# Minibinder design against a Bacillales DUF192 protein

The target was a DUF192 domain-containing protein from Bacillales, possibly a single domain of the full protein.

Target sequence: MQLVIRETREVVASEVKEAYTFAKRLKGLMFTGRLPEWTAIHLAPCTSVHTFFMKYAIDVVHMDDQSMVTGVETGLKPGKLGKKFRGTHSIVELPAGTAAKTTLVPGQILVFEKGEI

Starting binder sequence: SKMSIAEAFREFLAYVERVEAARPPSLSQEERDRENFELLVRHFRENVGGEALVLLRGFRFAHFV

The predicted pose of the binder on its target:
């Protein structure tokens, strides 16, 4: 599964890890050494995140229940409280710098697509 | 003696997976999330201390206040 901006067809991540249970959402990326390039974790349902017990910065993308981006927080450092954006239903966490490499902005629709060869 | 915050999280993650495996299938996700958060708060109060609970307020999932 890959994550794509519908409007531009830009690939934001080539692999998406799913965190849809309480334990997976609670754990998130805690105690991990890195999030590989072009790998995302999708936390649903989720309205905000923290970076406590993380070892690296991340980019945080908020989405509403229609997968429209409600906010983007770039370079969230370890040990911080993430921002809140109105309407957030789920969150995608990306390697820090990924949002800057793409045209990711609020109002875009993110699509989870099966990757093609 | 009290646990570190990191130890408390690791133990709780293993514990809550066992709890989830034993839960009645009739409970909704919202009910499970509420109950699991209450268990998390209790676990931290008992094993870490009350000041760690401020940290838990920042863990916002769809079903937390």
């Amino acid at each position: 599964m890959q994550l794509v901006i519908r409007e531009t067809r830009e690939v934001v991540a080539s692999e998406v890890k799913e965190a849809y249970t309480f334990a997976k959402r609670l754990k998130g990326l805690m105690f991990t050494g890195r999030l590989p390039e072009w790998t995302a974790i999708h936390l649903a349902p989720c309205t905000s995140v923290h970076t406590f017990f993380m070892k690296y910065a991340i980019d945080v993308v908020h989405m509403d229940d229609q997968s429209m981006v409600t906010g983007v927080e770039t370079g969230l450092k370890p040990g911080k409280l993430g921002k809140k954006f109105r309407g957030t239903h789920s969150i995608v966490e990306l390697p820090a710098g990924t949002a800057a490499k793409t045209t990711l902005v609020p109002g875009q629709i993110l699509v989870f697509e099966k990757g093609e060869i | 003696s009290k646990m570190s915050i990191a130890e408390a999280f690791r133990e709780f993650l293993a514990y809550v997976e066992r709890v989830e495996a034993a839960r009645p299938p009739s409970l909704s996700q919202e009910e499970r999330d509420r109950e699991n958060f209450e268990l998390l708060v209790r676990h931290f109060r008992e094993n870490v201390g009350g000041e760690a609970l401020v940290l838990l307020r920042g863990f916002r999932f769809a079903h937390f206040v």

The site on the target included a short helix bearing Phe22, Ala23, Arg25, Leu26 and Lys27, the following loop with Met30 and Phe31, and another loop running from Pro45 to Phe53. The binder had 65 residues, forming three helices and a C-terminal tail.

All structures and outcomes here came from computation, not from an assay. Each round applied swaps to the current lead, the best binder so far, and only a predicted improvement was carried forward.

## 1. p.Leu40Ala/p.Ala62Ile

Binder Leu40, in helix 2, rested on target Leu26, while Ala62 in the tail grazed target Pro45, Cys46 and Thr47. The variant was predicted to underperform the starting design in binding the target.

It had no reliable pose, so its contacts were unknown. Alanine may have removed hydrophobic support, or branched isoleucine may have crowded the target loop.

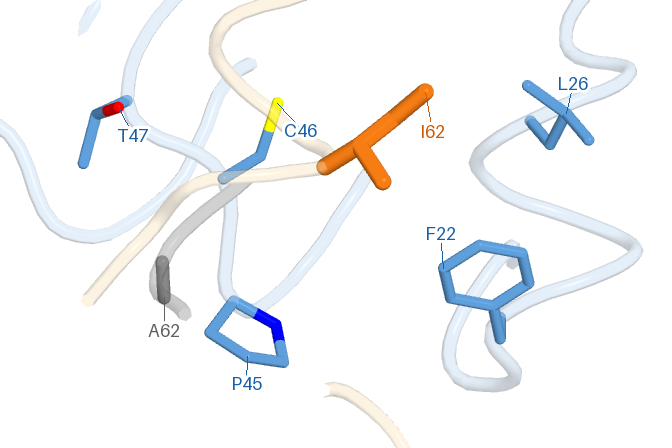
The p.Ala62Ile swap, laid onto the earlier pose near target Pro45, Cys46 and Thr47, with the old side chain gray, the new one orange and target residues blue. In every panel, a dashed line is a polar contact in that particular model; the description keeps to bonds found in a majority of the models.

## 2. p.Leu13Ile/p.Asn36Ser

Binder Leu13, in helix 1, touched target Ala23, Leu26 and Lys27, and Asn36 in helix 2 touched target Phe22. The predicted consequence for complex formation was a gain, and this variant became the current lead.

Ile13 kept target Leu26 and Lys27 but left Ala23, and Ser36 still met Phe22. Either side chain may have fitted the target helix more comfortably, but the contacts offered no clear explanation.

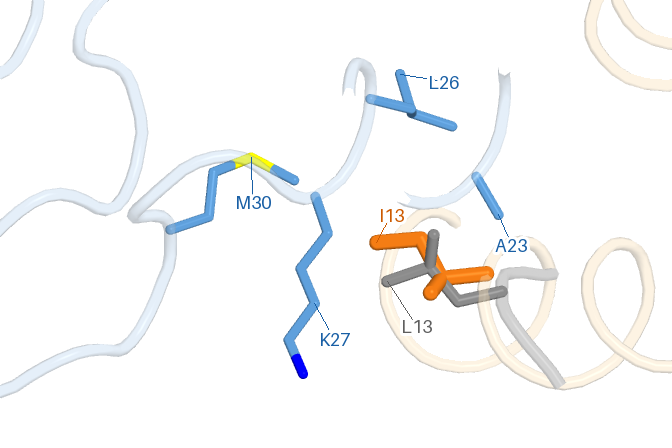
The p.Leu13Ile swap beside target Ala23, Leu26 and Lys27.

## 3. p.Phe9Trp/p.Arg57Val

Binder Phe9, in helix 1, sat against target Leu26, Met30, Phe31 and Phe53. Arg57 in helix 3 had no lasting contact. The variant probably bound worse, according to the prediction.

Trp9 reached the same partners, Val57 stayed clear, and binder Glu20 gained contact with target Phe22. The larger indole may have strained the hydrophobic patch, though an effect of Val57 on the binder itself remained possible.

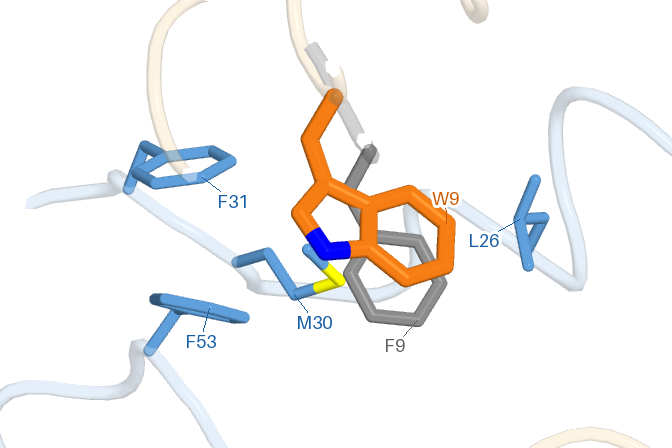
The p.Phe9Trp swap among target Leu26, Met30, Phe31 and Phe53.

## 4. p.Ala62Gly/p.His63Val

Both tail residues only brushed the target, Ala62 at Pro45 to Thr47 and His63 at Pro45. With these swaps in place, the binder was predicted to roughly match the current lead.

The pose shifted. Gly62 hydrogen-bonded through its backbone to target Thr47, and Val63 lay against target Val49 and His50. Binder Ile13 lost target Leu26, however, which may have offset the closer tail.

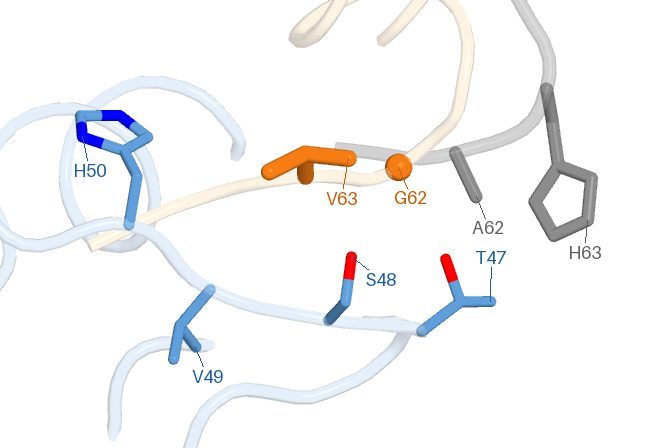
The p.Ala62Gly/p.His63Val swaps near target Thr47, Val49 and His50, with the old binder laid onto the new pose.

## 5. p.His63Val/p.Val65Gln

Binder His63 skimmed target Pro45, and the terminal Val65 had no regular partner. The variant's predicted association with the target was on par with the current lead.

Val63 now touched target Phe22, and Gln65 touched target Thr47. Val63 had different partners here than in round 4, suggesting a tail that could lie in several ways without adding much.

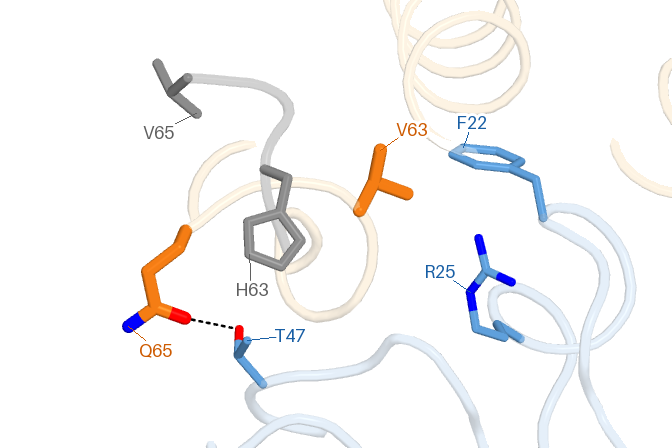
The p.His63Val/p.Val65Gln swaps near target Phe22 and Thr47, with the old binder laid onto the new pose.

## 6. p.Ala22Arg/p.Phe59Tyr/p.Val65Gln

Binder Phe59, in helix 3, contacted target Leu26 and His50, whereas Ala22 and Val65 stayed off the target. This combination was predicted to bind about as tightly as the current lead.

Tyr59 kept the same partners without a hydrogen bond from its added hydroxyl. Neither Arg22 nor Gln65 engaged the target, consistent with an essentially unchanged interface.

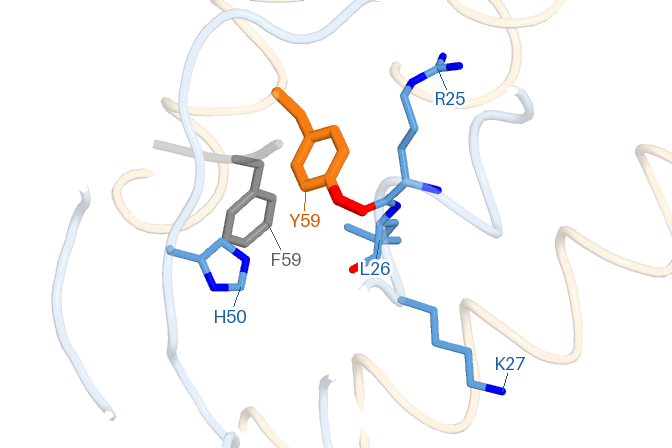
The p.Phe59Tyr swap beside target Leu26 and His50.

## 7. p.Phe59Tyr/p.Ala62Gly/p.Val65Gln

Binder Phe59 lay on target Leu26 and His50, Ala62 grazed the loop around target Thr47, and Val65 was free. The variant was predicted to outperform the current lead, and replaced it.

In a shifted pose, Tyr59 added target Phe22 and hydrogen-bonded to His50, while Gly62 bonded to target Thr47. Gln65 settled among target Lys27, Gly28, Met30 and Met54, hydrogen-bonding to His50 and the backbones of Arg25 and Phe52. Binder His63 gained hydrogen bonds to target Thr47 and Ser48, and binder Glu20 to target Thr21.

Each swap had already appeared in a neutral round, so they probably cooperated. Glycine's flexibility may have let the tail lie where the new polar groups could find partners.

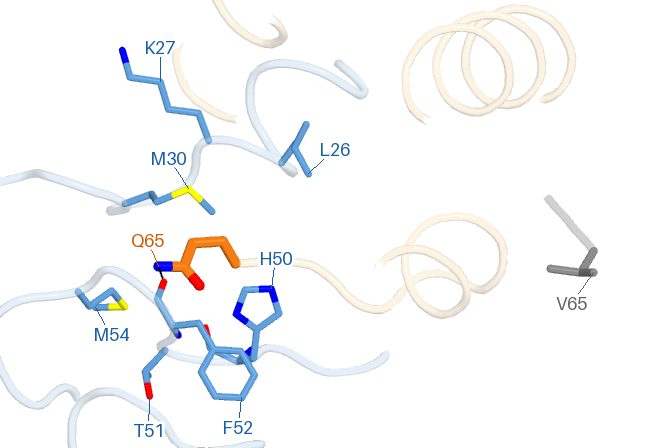
The p.Val65Gln swap near target Lys27, Met30, His50 and Phe52, with the old binder laid onto the new pose.

## 8. p.Ala6Arg/p.Tyr59Ile/p.Phe64Ile

Binder Ala6 touched target Phe31 and Phe53, and Tyr59 engaged target Phe22, Leu26 and His50. Phe64 nestled among target Phe22, Arg25, Leu26 and Cys46, its backbone bonding to Ser48 and His50. The predicted effect on complex formation was a large loss.

Arg6 kept its position's partners, but neither isoleucine held on to the target, and Gly62 lost its backbone pairing with target Thr47. The two aromatic rings had probably anchored the tail, with a reach and flat shape that isoleucine lacked.

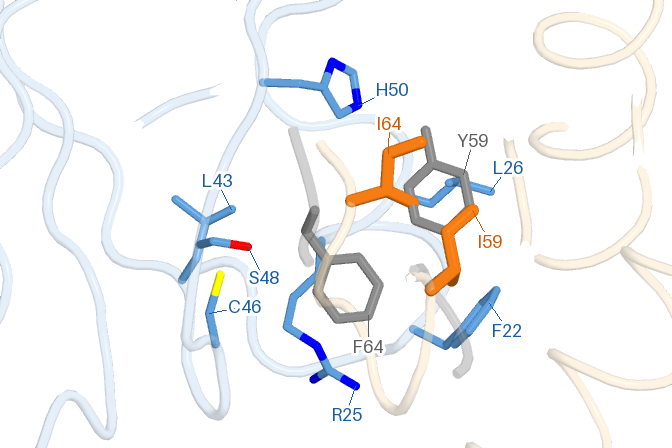
The p.Tyr59Ile/p.Phe64Ile swaps near target Phe22, Arg25, Leu26 and His50.

## 9. p.Tyr59Phe/p.Gly62Arg

Binder Tyr59 touched target Phe22 and Leu26 and hydrogen-bonded to His50, while Gly62 bonded to target Thr47. This variant was modelled as probably the weaker binder.

The pose moved, leaving Phe59 with only target His50 and Arg62 with no stable partner. Binder His63 lost its bonds to target Thr47 and Ser48. Removing the hydroxyl and replacing the glycine likely undid the arrangement from round 7, although their shares could not be separated.

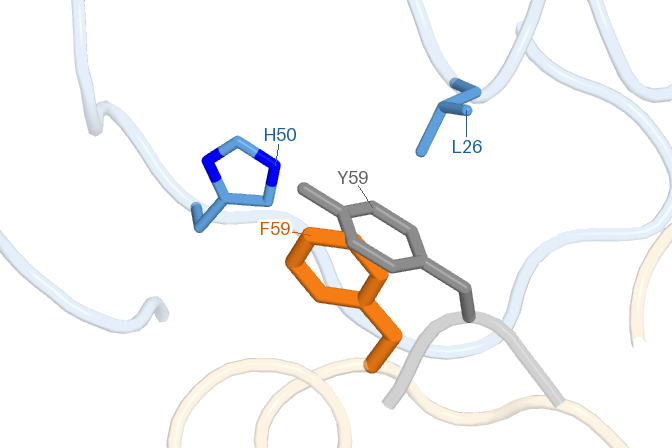
The p.Tyr59Phe swap near target Leu26 and His50, with the old binder laid onto the new pose.

## 10. p.Arg10Tyr/p.Ile13Thr/p.Phe61Trp

Binder Arg10 leaned on target Phe31, Ile13 met target Leu26 and Lys27, and Phe61 made a backbone hydrogen bond to target Thr47. With these swaps, the modelled binder appeared to underperform the current lead.

Thr13 and Trp61 preserved those contacts, but both Tyr10 and the neighbouring Phe9 came off target Phe31. That loss, or polar threonine facing a hydrophobic surface, may have loosened helix 1.

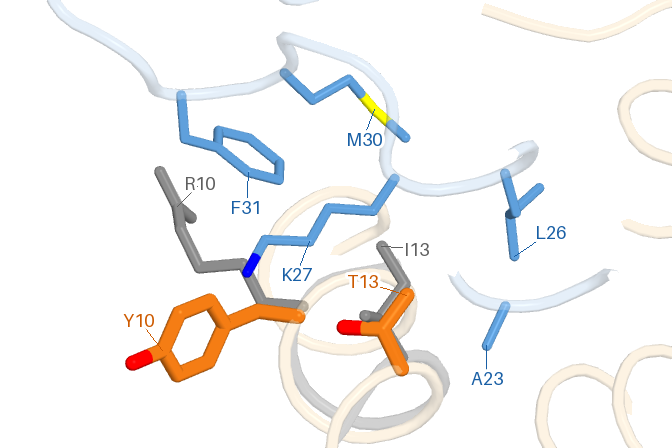
The p.Arg10Tyr/p.Ile13Thr swaps near target Leu26, Lys27 and Phe31.

## 11. p.Phe9Gln/p.Ile13Leu

Binder Phe9 covered target Leu26, Met30, Phe31 and Phe53, and Ile13 adjoined target Leu26 and Lys27. Predicted association was strongly disfavored relative to the current lead.

No dependable pose emerged. Leucine at position 13 had been tolerated in the starting design, so Gln9 was the likelier cause, putting a polar amide where a ring had covered nonpolar surface.

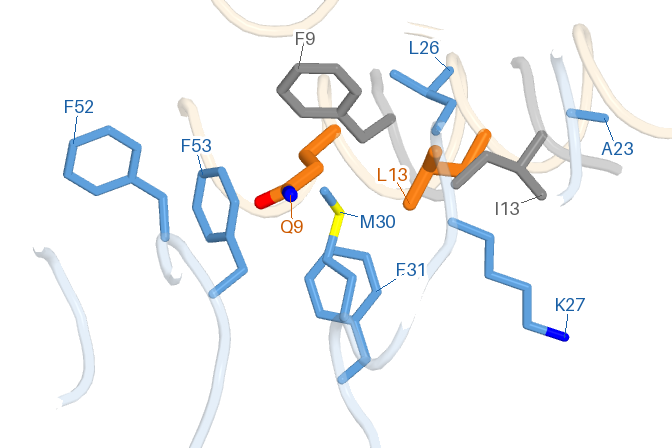
The p.Phe9Gln/p.Ile13Leu swaps, laid onto the earlier pose near target Leu26, Met30, Phe31 and Phe53.

## 12. p.Glu20Asp/p.Leu40Val

Binder Glu20, in helix 1, hydrogen-bonded to target Thr21 and the backbone of Ala23. Leu40 contacted target Phe22 and Leu26. The variant was predicted to bind far more loosely.

Asp20 lost the target, while Val40 kept both partners in a shifted pose. Binder Phe9 and Phe12 came away from target Leu26, despite a new salt bridge from binder Glu17 to target Lys27. Shortening both side chains may have cost polar reach and disturbed the hydrophobic packing.

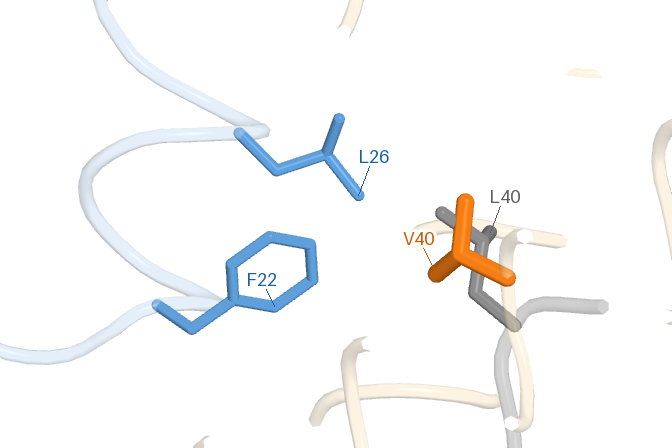
The p.Leu40Val swap beside target Phe22 and Leu26.

## 13. p.Ile5Leu/p.Asp33Arg

Binder Ile5 touched target Phe53. Asp33, in helix 2, lay against target Phe22 and formed a salt bridge with Arg25. The variant was predicted to fall far short of the current lead in binding.

Its pose was too uncertain to read. Reversing the charge opposite target Arg25 would turn attraction into repulsion, a more plausible cause than the conservative swap at position 5.

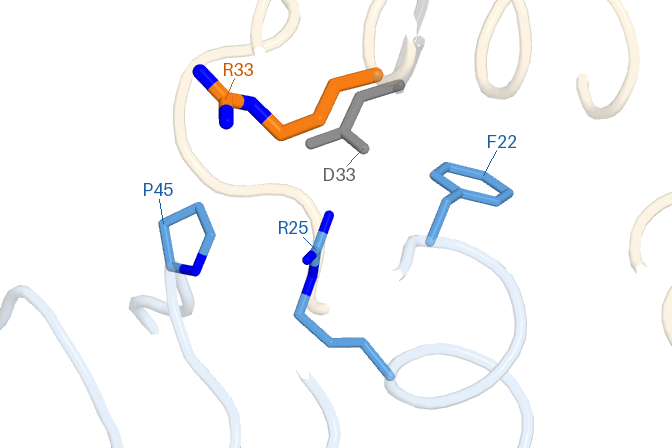
The p.Asp33Arg swap near target Phe22, Arg25 and Pro45.

## 14. p.Ile13Met/p.Glu20Met/p.Phe37Tyr

Binder Ile13 met target Leu26 and Lys27, Glu20 bonded to target Thr21 and Ala23, and Phe37 rested on target Phe22. For complex formation, the prediction was a loss.

Met13 and Tyr37 retained their positions' partners, but Met20 made no lasting contact. Binder Phe9 also lost target Phe31, and Tyr59 lost target Phe22. As in round 12, the missing glutamate hydrogen bonds may have contributed.

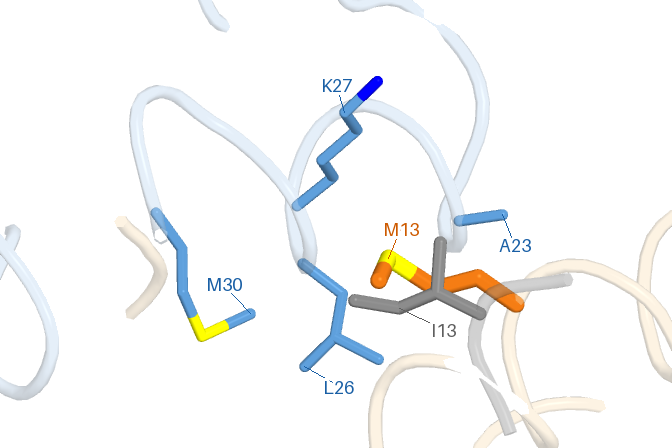
The p.Ile13Met swap near target Ala23, Leu26 and Lys27.

## 15. p.Gly58Leu/p.His63Val

Binder Gly58, in helix 3, had no target partner. His63 hydrogen-bonded to target Thr47 and Ser48 and touched Lys84. The prediction was that this variant probably bound better, and it became the current lead.

Leu58 reached target Leu81, and Val63 lay along target Ser48, Val49 and His50. Added nonpolar contact apparently outweighed the lost hydrogen bonds. Val63 had featured in neutral rounds, which hinted at Leu58, but those rounds used a different tail.

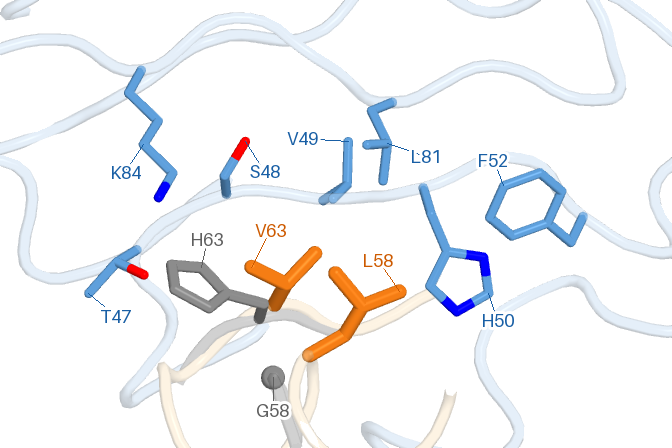
The p.Gly58Leu/p.His63Val swaps near target Ser48, Val49, His50 and Leu81.

## 16. p.Asp33Tyr/p.Phe61Tyr

Binder Asp33 touched target Phe22 and paired with Arg25, and the Phe61 backbone bonded to target Thr47. With these swaps in place, the binder was expected to underperform the current lead.

Tyr61 kept the backbone bond. Tyr33 still touched target Phe22 but could not form the salt bridge, the likeliest cost. A new bridge between binder Glu17 and target Lys27 apparently did not compensate.

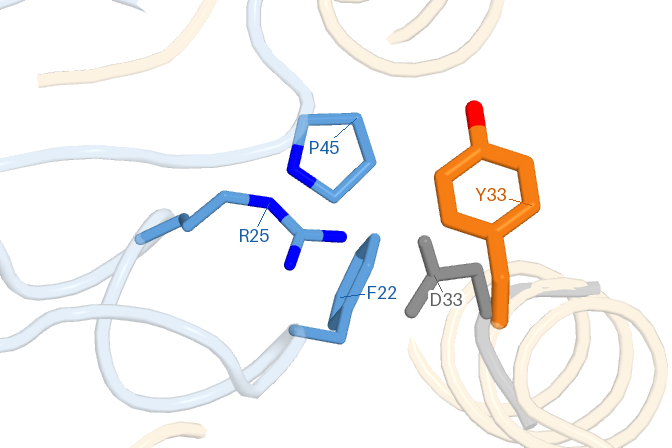
The p.Asp33Tyr swap near target Phe22 and Arg25.

## 17. p.Val16Leu/p.Phe61Glu

Binder Val16, in helix 1, touched target Ala23, while Phe61 engaged target Thr47 through its backbone. Predicted association was favored over the current lead, and both swaps were kept.

Leu16 extended to target Phe22, and Glu61 preserved the backbone bond. Binder Phe64 regained target Leu26, and Leu55 met target Phe53. Leucine's extra length may have improved the packing, and Glu61 may have replaced a ring the interface no longer used, but neither was tested alone.

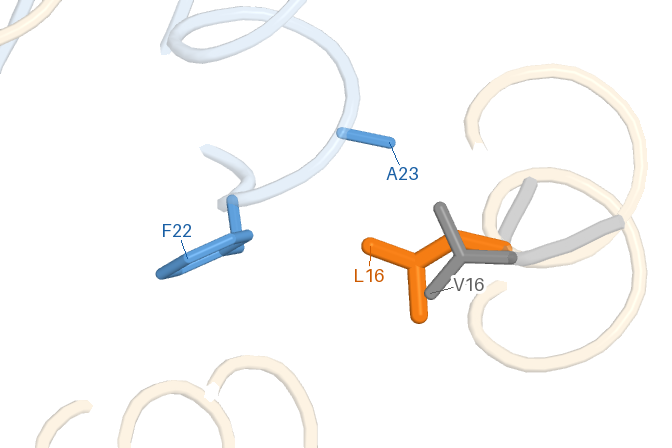
The p.Val16Leu swap beside target Phe22 and Ala23.

## The best design and what the target wants

The round 17 variant was the best overall, predicted to bind far better than the start and with a confidently modelled interface. It carried p.Leu13Ile/p.Val16Leu/p.Asn36Ser/p.Gly58Leu/p.Phe59Tyr/p.Phe61Glu/p.Ala62Gly/p.His63Val/p.Val65Gln.

Final binder sequence: SKMSIAEAFREFIAYLERVEAARPPSLSQEERDRESFELLVRHFRENVGGEALVLLRLYREGVFQ

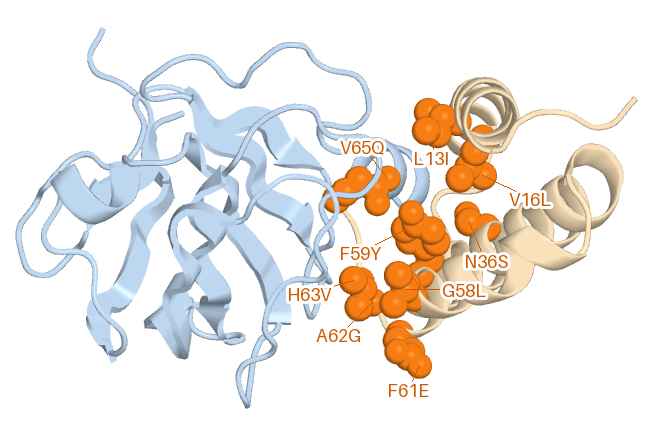
The whole final complex, with the target pale blue, the binder pale orange and side chains differing from the start as orange spheres.

The predictions favored well-fitted hydrophobic cover over target Phe22, Leu26, Met30 and Phe53, supplied by binder Phe9, Ile13, Leu16, Phe37 and Leu40. Around it, they favored Asp33 opposite target Arg25, Glu20 beside target Thr21, and Leu58 reaching target Leu81.

Along the target loop from Thr47 to His50, they favored binder Tyr59, Gly62 and Gln65 together, with an aromatic Phe64 and backbone hydrogen bonds holding the tail. Binder position 63 accepted valine, and position 61 needed no ring once the tail had settled.

The changes to avoid, each inferred from combined swaps, were a polar or oversized residue at binder position 9, shorter side chains at 40, loss of the acids at 20 and 33, bulk at 62, and removal of the rings at 59 and 64.